Interviewer: Which surface of the target, a putative pterin-4-alpha-carbinolamine dehydratase, does this antibody Fv cover?

The target is: MALLTPEEIRARLTALPDWHLAADGIRKTYSFPDFRKAINFVNAVADIAEARQHHPEIAIRYNKVTLTSLSHDVGQVTERDLELAEQLEQIPL

The starting design is: VH: QVQLQQPGAELVKPGASVKLSCKASGYISTNGDFNWVKQRPGQGLEWIGNIFLVEGYVNYNERFKSKATLTVDTSSSTAYMQLSSLTSDDSAVYYCARPGQRDGPMGYWGQGTLVTVSA VL: EIVMTQAAPSVPVTPGESVSISCRSSKSLQFSGGNSYLYWFLQRPGQSPQLLIYRASNRASGVPDRFSGSGSGTAFTLRISRVEAEDVGVYYCLQAREVPPTFGAGTKLELK

Backbone model:
Amino acid sequence: MALLTPEEIRARLTALPDWHLAADGIRKTYSFPDFRKAINFVNAVADIAEARQHHPEIAIRYNKVTLTSLSHDVGQVTERDLELAEQLEQIPL
Amino acid sequence: QVQLQQPGAELVKPGASVKLSCKASGYISTNGDFNWVKQRPGQGLEWIGNIFLVEGYVNYNERFKSKATLTVDTSSSTAYMQLSSLTSDDSAVYYCARPGQRDGPMGYWGQGTLVTVSA
Amino acid sequence: EIVMTQAAPSVPVTPGESVSISCRSSKSLQFSGGNSYLYWFLQRPGQSPQLLIYRASNRASGVPDRFSGSGSGTAFTLRISRVEAEDVGVYYCLQAREVPPTFGAGTKLELK
């Protein structure tokens, strides 16, 4: 697995709506009409994360869900994090 | 309501520079990027580059790397593009665009700024 | 850089007919997980481009269901059923798999 440079990560993020590179991984905050829809989304995220055996940090603040993904075994963002984000963008709203 | 506000027109002389603005307002994420797109009269669309609002990092289309300089003011959610050494080939409409939450990189578009380079 | 080809520069149509607009890429637009990073835009006369379809087959918010996208890899189709007068304009495909994102040259939809 080849390591990605910050430049390569940012180029990949151009295709991932509203994701950005932070110090602790790639990050996006989703907003929902209400808390129940936010939780439904989190459950869908959990299903994908379990299937891929790669788990984001999930922060829930009422109707907002912040996902942060980092490959902890390597200590940096890798292809696994970007692929997870790509899968998460497929979740129906 | 999400809006990307651009000035309507700029008339400039050859050899000069112009700085175009794109101000985001309404409910949109502050963490994403601004994209810039050129369209010459009667022609297609060309991506110029993008700038990430929070980081200020820029990806340039190589074709525009010596022509355009992208900057951002995060406190006002405003992106800027400076076009230098203007020629008649630079006469075009310049759009800014940003992602929505779930759509692609250019879900929301400004109305564009018409730049006319005339002696 | 990925070249996007829209072979037809224009397509004539009678209101109420269905039409298809084709777009082909010089490289696969698919990533892992099956996403194809292909987008369709409509630019009506005198207006900014409007996103219609994202990731090959998903309708953007507010876009009527008579618009549909299909295809994967290197070949993509936008289908418009029951064309209306307001659908007149230029349709562009865009790839966002790689920097720089690149547009096709456009296909103009014209009423007969």

Designer: It covers a helix carrying Arg10 and Thr14, the following loop and strand through His20, a strand around Tyr30, and an acidic helix carrying Glu83, Glu86 and Glu89. Numbering is sequential along each chain. Structures and outcomes alike come from computation, with no assay behind them.

Interviewer: The first trial puts isoleucine in place of heavy Asn31 and serine in place of light Asn35. Gain, loss or neutral?

Designer: A predicted loss. Heavy position 31 stops packing against target His20, and heavy Ser29 loses its hydrogen bond to target Asp18. The serine bonds to target Gln90 but gives up the Glu86 backbone. Either change could be responsible.

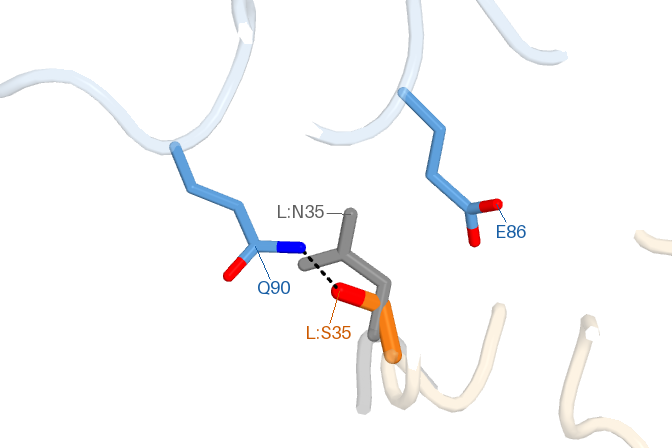
Serine in place of light Asn35 near target Glu86 and Gln90, with the old side chain gray, the new orange and target residues blue. In every panel, a dashed line is a polar contact in that particular model; the text follows the consensus of the predictions, so the two can differ.

Interviewer: Does aspartate in place of heavy Glu55 strengthen binding?

Designer: Yes, stronger binding is predicted, and this becomes the current lead. Both acids form a salt bridge from CDR-H2 to target Arg10. The shorter one may hold that pairing with less flexibility.

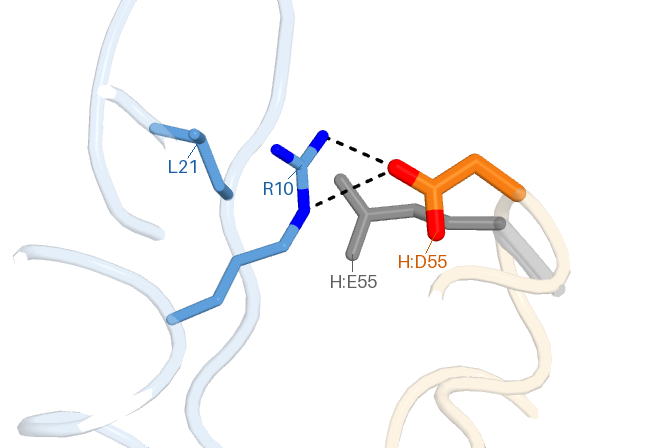
Aspartate in place of heavy Glu55, with target Arg10 and Leu21.

Interviewer: Asparagine in place of light Gly33: good idea or bad?

Designer: Bad here; predicted binding drops. This CDR-L1 glycine grazes target Glu86, and asparagine only brushes Glu86, Gln87 and Gln90. Those contacts don't explain the drop.

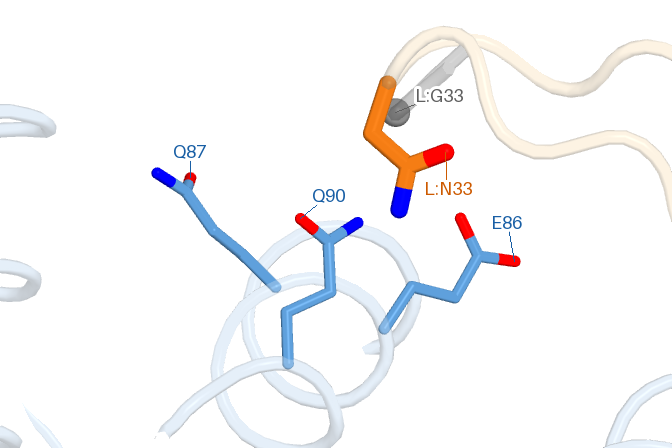
Asparagine in place of light Gly33, with target Glu86, Gln87 and Gln90.

Interviewer: How would you label asparagine in place of light Tyr37?

Designer: Neutral in the prediction, so tyrosine stays. Its ring rests against target Ala15 and Glu86, whereas asparagine scarcely reaches Ala15. Light Phe31 shifts from target Arg12 to Ala15, perhaps compensating.

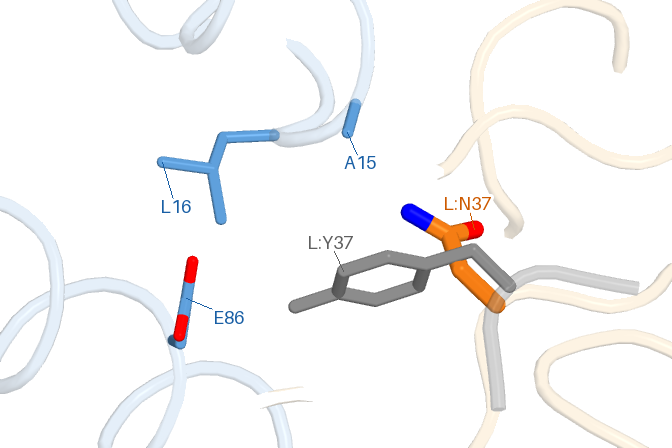
Asparagine in place of light Tyr37, with target Ala15, Leu16 and Glu86.

Interviewer: Does valine in place of heavy Phe52 improve on the current lead?

Designer: No, modelled binding weakens sharply. The CDR-H2 ring lies against target Arg10 and Leu13, while valine just skims His20. Heavy Tyr57 also loses target Glu7. Valine is probably too small to fill the space.

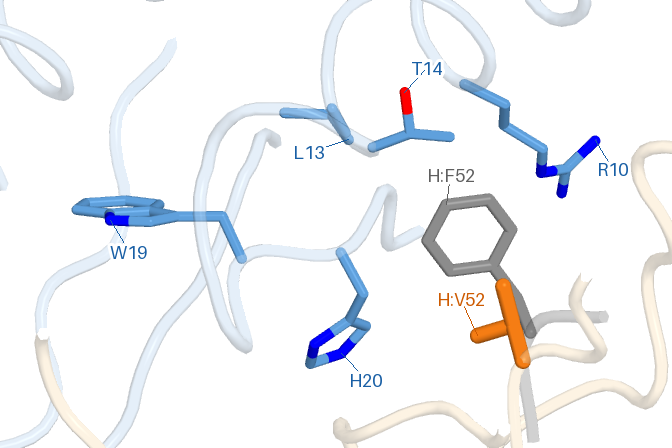
Valine in place of heavy Phe52, with target Arg10, Leu13 and His20.

Interviewer: Methionine in place of heavy Phe52, with threonine in place of heavy Arg102: good idea or bad?

Designer: Bad; predicted binding falls steeply. In the current lead, that CDR-H3 arginine packs against target Tyr30 and Leu93, pairs with Glu89 and bonds to nearby backbone. The variant cannot be placed reliably, so its contacts are unknown, and this trial cannot separate the changes.

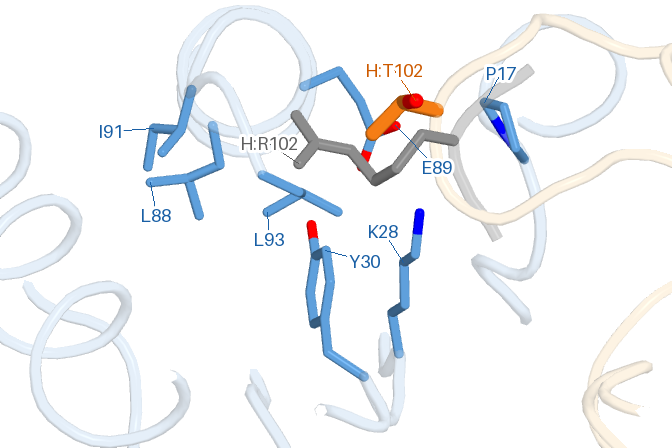
Threonine in place of heavy Arg102, with target Tyr30, Glu89 and Leu93.

Interviewer: Gain, loss or neutral for glutamine in place of heavy Asp55?

Designer: A large computed loss. The salt bridge to target Arg10 disappears, and glutamine settles against His20. Heavy Phe52, Val54 and Tyr57 lose their packing against target Arg10, His20 and Glu7, respectively. Since both acids make the bridge, negative charge likely anchors this loop.

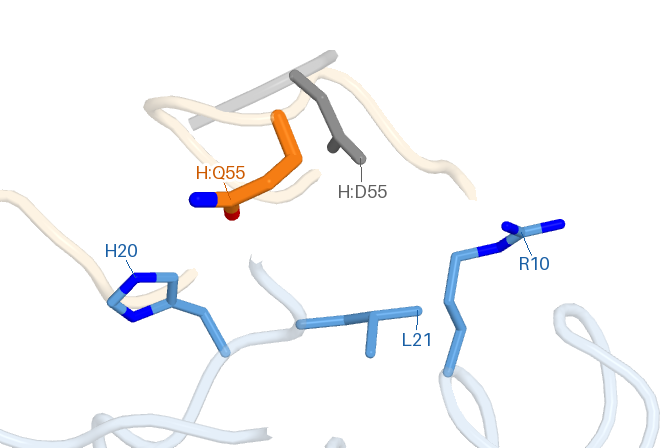
Glutamine in place of heavy Asp55, with target Arg10, His20 and Leu21.

Interviewer: Does methionine in place of heavy Phe52, by itself, bring stronger binding?

Designer: No, much weaker binding is predicted, even with heavy Arg102 present. Methionine finds no stable contact where the ring met target Arg10 and Leu13, and heavy Arg102 slips off target Tyr30. Together with valine, this suggests that hydrophobicity is insufficient and the flat ring matters.

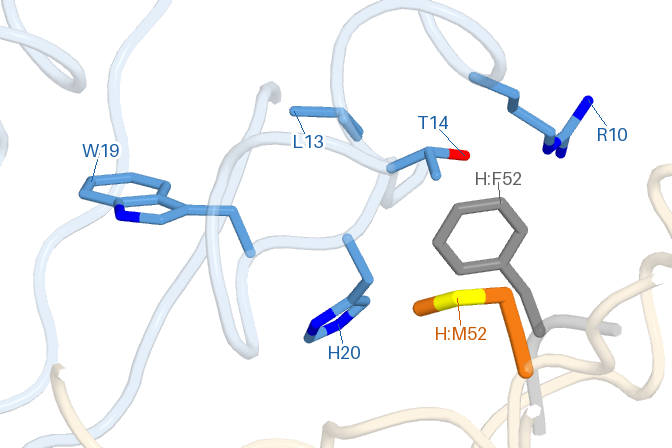
Methionine in place of heavy Phe52, with target Arg10, Leu13 and His20.

Interviewer: Is phenylalanine in place of heavy Tyr57 a good idea or a bad one?

Designer: Neither, really. Predicted binding holds steady, and tyrosine stays. Both rings lie against target Glu7 and Arg10, so the hydroxyl appears dispensable.

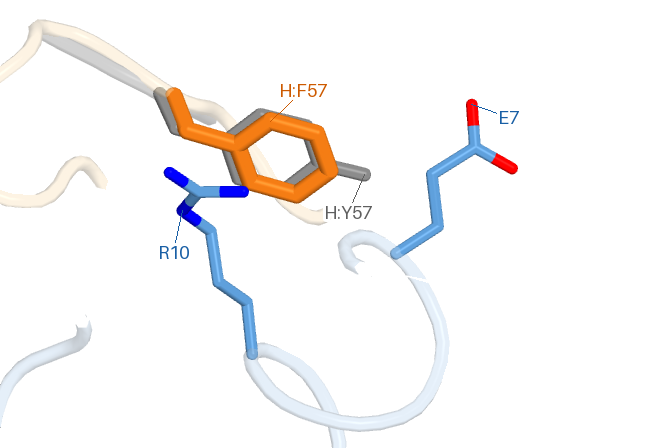
Phenylalanine in place of heavy Tyr57, with target Glu7 and Arg10.

Interviewer: What label goes on glutamate in place of light Phe31?

Designer: Neutral, as computed, and it isn't kept. The ring packs against target Arg12 and Glu86. Glutamate keeps the Glu86 contact and bonds to target Gln90, possibly offsetting repulsion between the two acids. Heavy Arg102 also loses its bond to the target's Leu88 backbone.

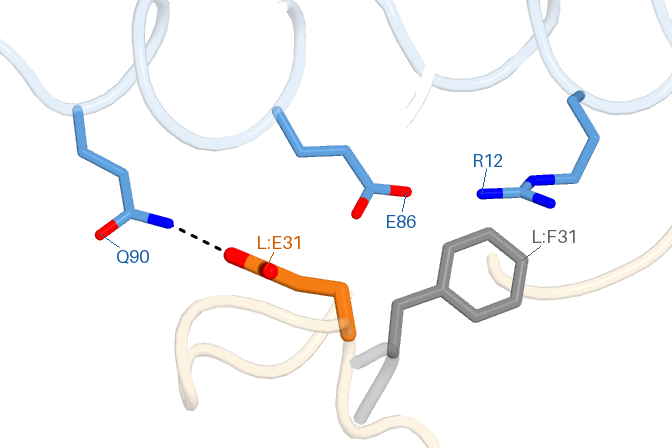
Glutamate in place of light Phe31, with target Arg12, Glu86 and Gln90.

Interviewer: Do aspartate in place of heavy Asn31 and serine in place of light Phe31 strengthen binding?

Designer: Yes, in the prediction, and both join the current lead. Aspartate preserves the packing against target His20, while serine trades the ring's packing for a hydrogen bond to target Glu86. Heavy Arg102 loses its packing with target Tyr30. A hydroxyl plausibly suits the acidic helix, but neither change is tested alone.

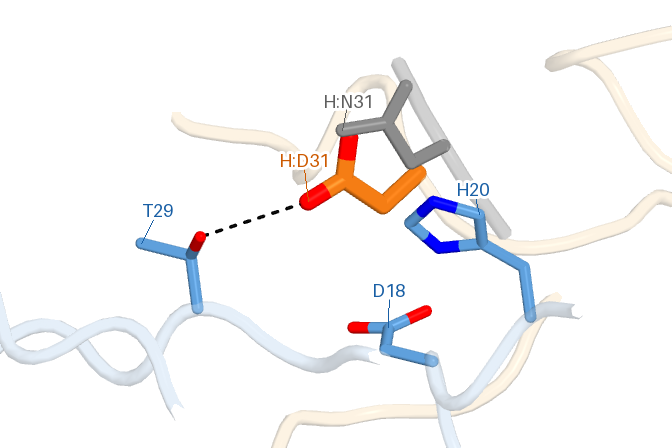
Aspartate in place of heavy Asn31, with target Asp18, His20 and Thr29.

Interviewer: Arginine in place of heavy Tyr57, plus isoleucine in place of light Tyr39: good idea or bad?

Designer: Bad; expected affinity plunges. Arginine loses target Glu7 and brings positive charge beside Arg10, while isoleucine loses a faint contact with target Ala15. Hydrogen bonds vanish from heavy Asn59 to target Arg10 and Thr14, and from light Asn35 to target Glu86. Repulsion is a plausible cause, though isoleucine may contribute.

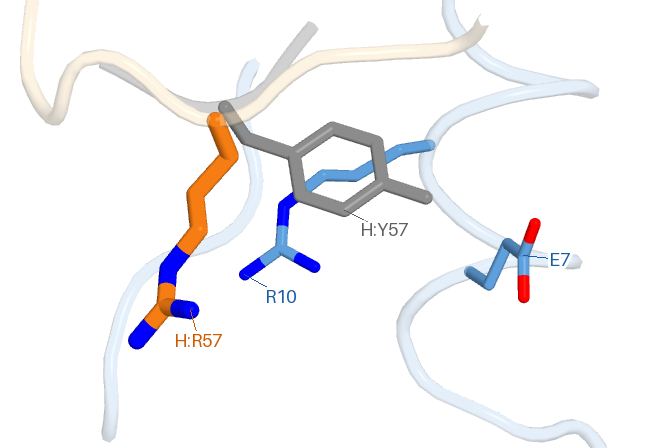
Arginine in place of heavy Tyr57, with target Glu7 and Arg10.

Interviewer: Label proline in place of heavy Gln101, together with leucine in place of light Pro101.

Designer: Predicted neutral, so neither is kept. In CDR-H3, proline gives up hydrogen bonds to target Lys28 and Ser31 and packing against Tyr30 and Leu93. In CDR-L3, leucine turns a glancing contact with target Thr14 into packing, which light Val99 loses. The effects may cancel, or both may be small.

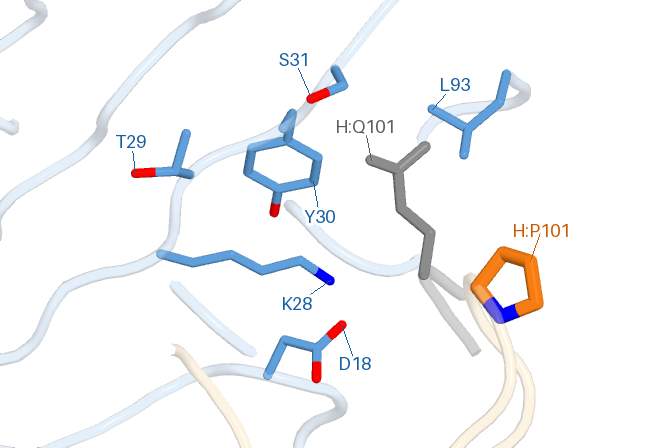
Proline in place of heavy Gln101, with target Lys28, Tyr30, Ser31 and Leu93.

Interviewer: Do glutamine in place of heavy Asp33 and threonine in place of heavy Asp103 beat the current lead?

Designer: No, computed binding weakens. Glutamine bonds to the backbone of target Leu13 and Thr14, where aspartate had no lasting contact, and heavy position 103 grazes target Pro17 either way. However, heavy Gln101 loses its bond to target Ser31, and light Val99 leaves target Thr14. New hydrogen bonds don't guarantee a gain.

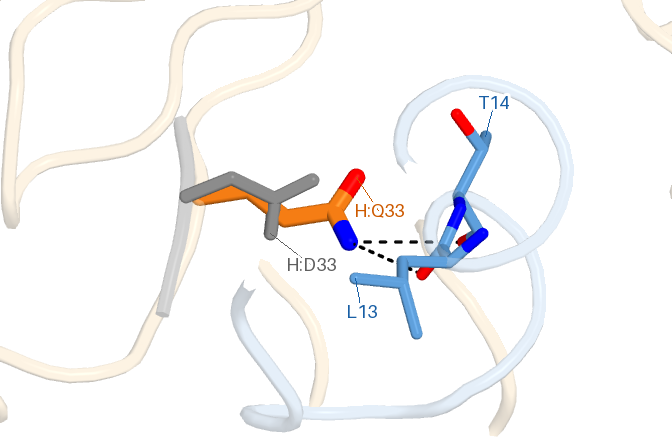
Glutamine in place of heavy Asp33, with target Leu13 and Thr14.

Interviewer: Asparagine in place of light Gly33, with isoleucine in place of light Asn35: good idea or bad?

Designer: Good; predicted affinity rises, and both are kept. Where glycine only skimmed the helix, asparagine bonds to target Arg52, Glu86 and the Glu83 backbone. Isoleucine packs against target Glu86 and Gln90, giving up hydrogen bonds to them. Asparagine alone was a loss earlier, so it may depend on this isoleucine, on light Ser31, or on both.

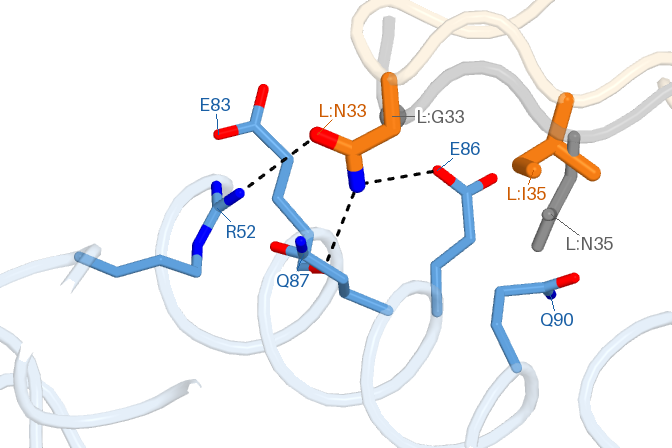
Asparagine in place of light Gly33 and isoleucine in place of light Asn35, with target Arg52, Glu83, Glu86 and Gln90.

Interviewer: Which design is best overall?

Designer: That one, carrying heavy Asp31 and Asp55 with light Ser31, Asn33 and Ile35. It is predicted to bind far better than the start, with a confidently modelled interface.

Its sequence is: VH: QVQLQQPGAELVKPGASVKLSCKASGYISTDGDFNWVKQRPGQGLEWIGNIFLVDGYVNYNERFKSKATLTVDTSSSTAYMQLSSLTSDDSAVYYCARPGQRDGPMGYWGQGTLVTVSA VL: EIVMTQAAPSVPVTPGESVSISCRSSKSLQSSNGISYLYWFLQRPGQSPQLLIYRASNRASGVPDRFSGSGSGTAFTLRISRVEAEDVGVYYCLQAREVPPTFGAGTKLELK

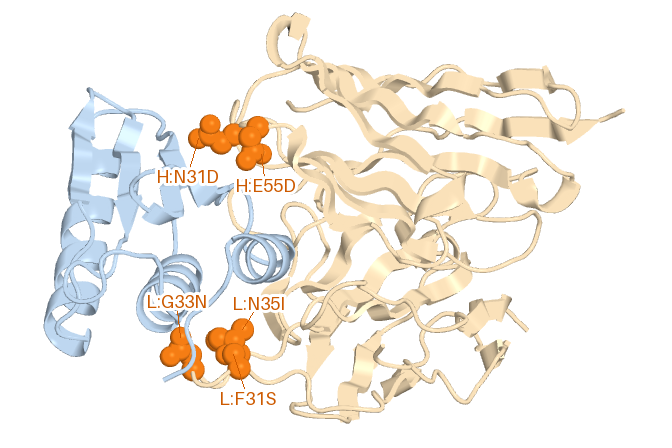
The final complex, with the target pale blue, the binder pale orange and side chains that differ from the start as orange spheres.

Interviewer: What does this target want from a binder?

Designer: Around target Arg10, the predictions favor phenylalanine at heavy 52, an acid at heavy 55, preferably aspartate, and an aromatic ring at heavy 57. Along the acidic helix, they favor small hydrogen-bond donors at light 31 and 33 combined with isoleucine at light 35. Heavy Asp31 covers target His20, and heavy Arg102 holds the target's tail, though neither contribution is isolated. Light 37 appears more forgiving.

The predictions argue against swapping the heavy 52 ring for an aliphatic side chain, neutralizing heavy 55 and, less certainly, placing positive charge beside target Arg10.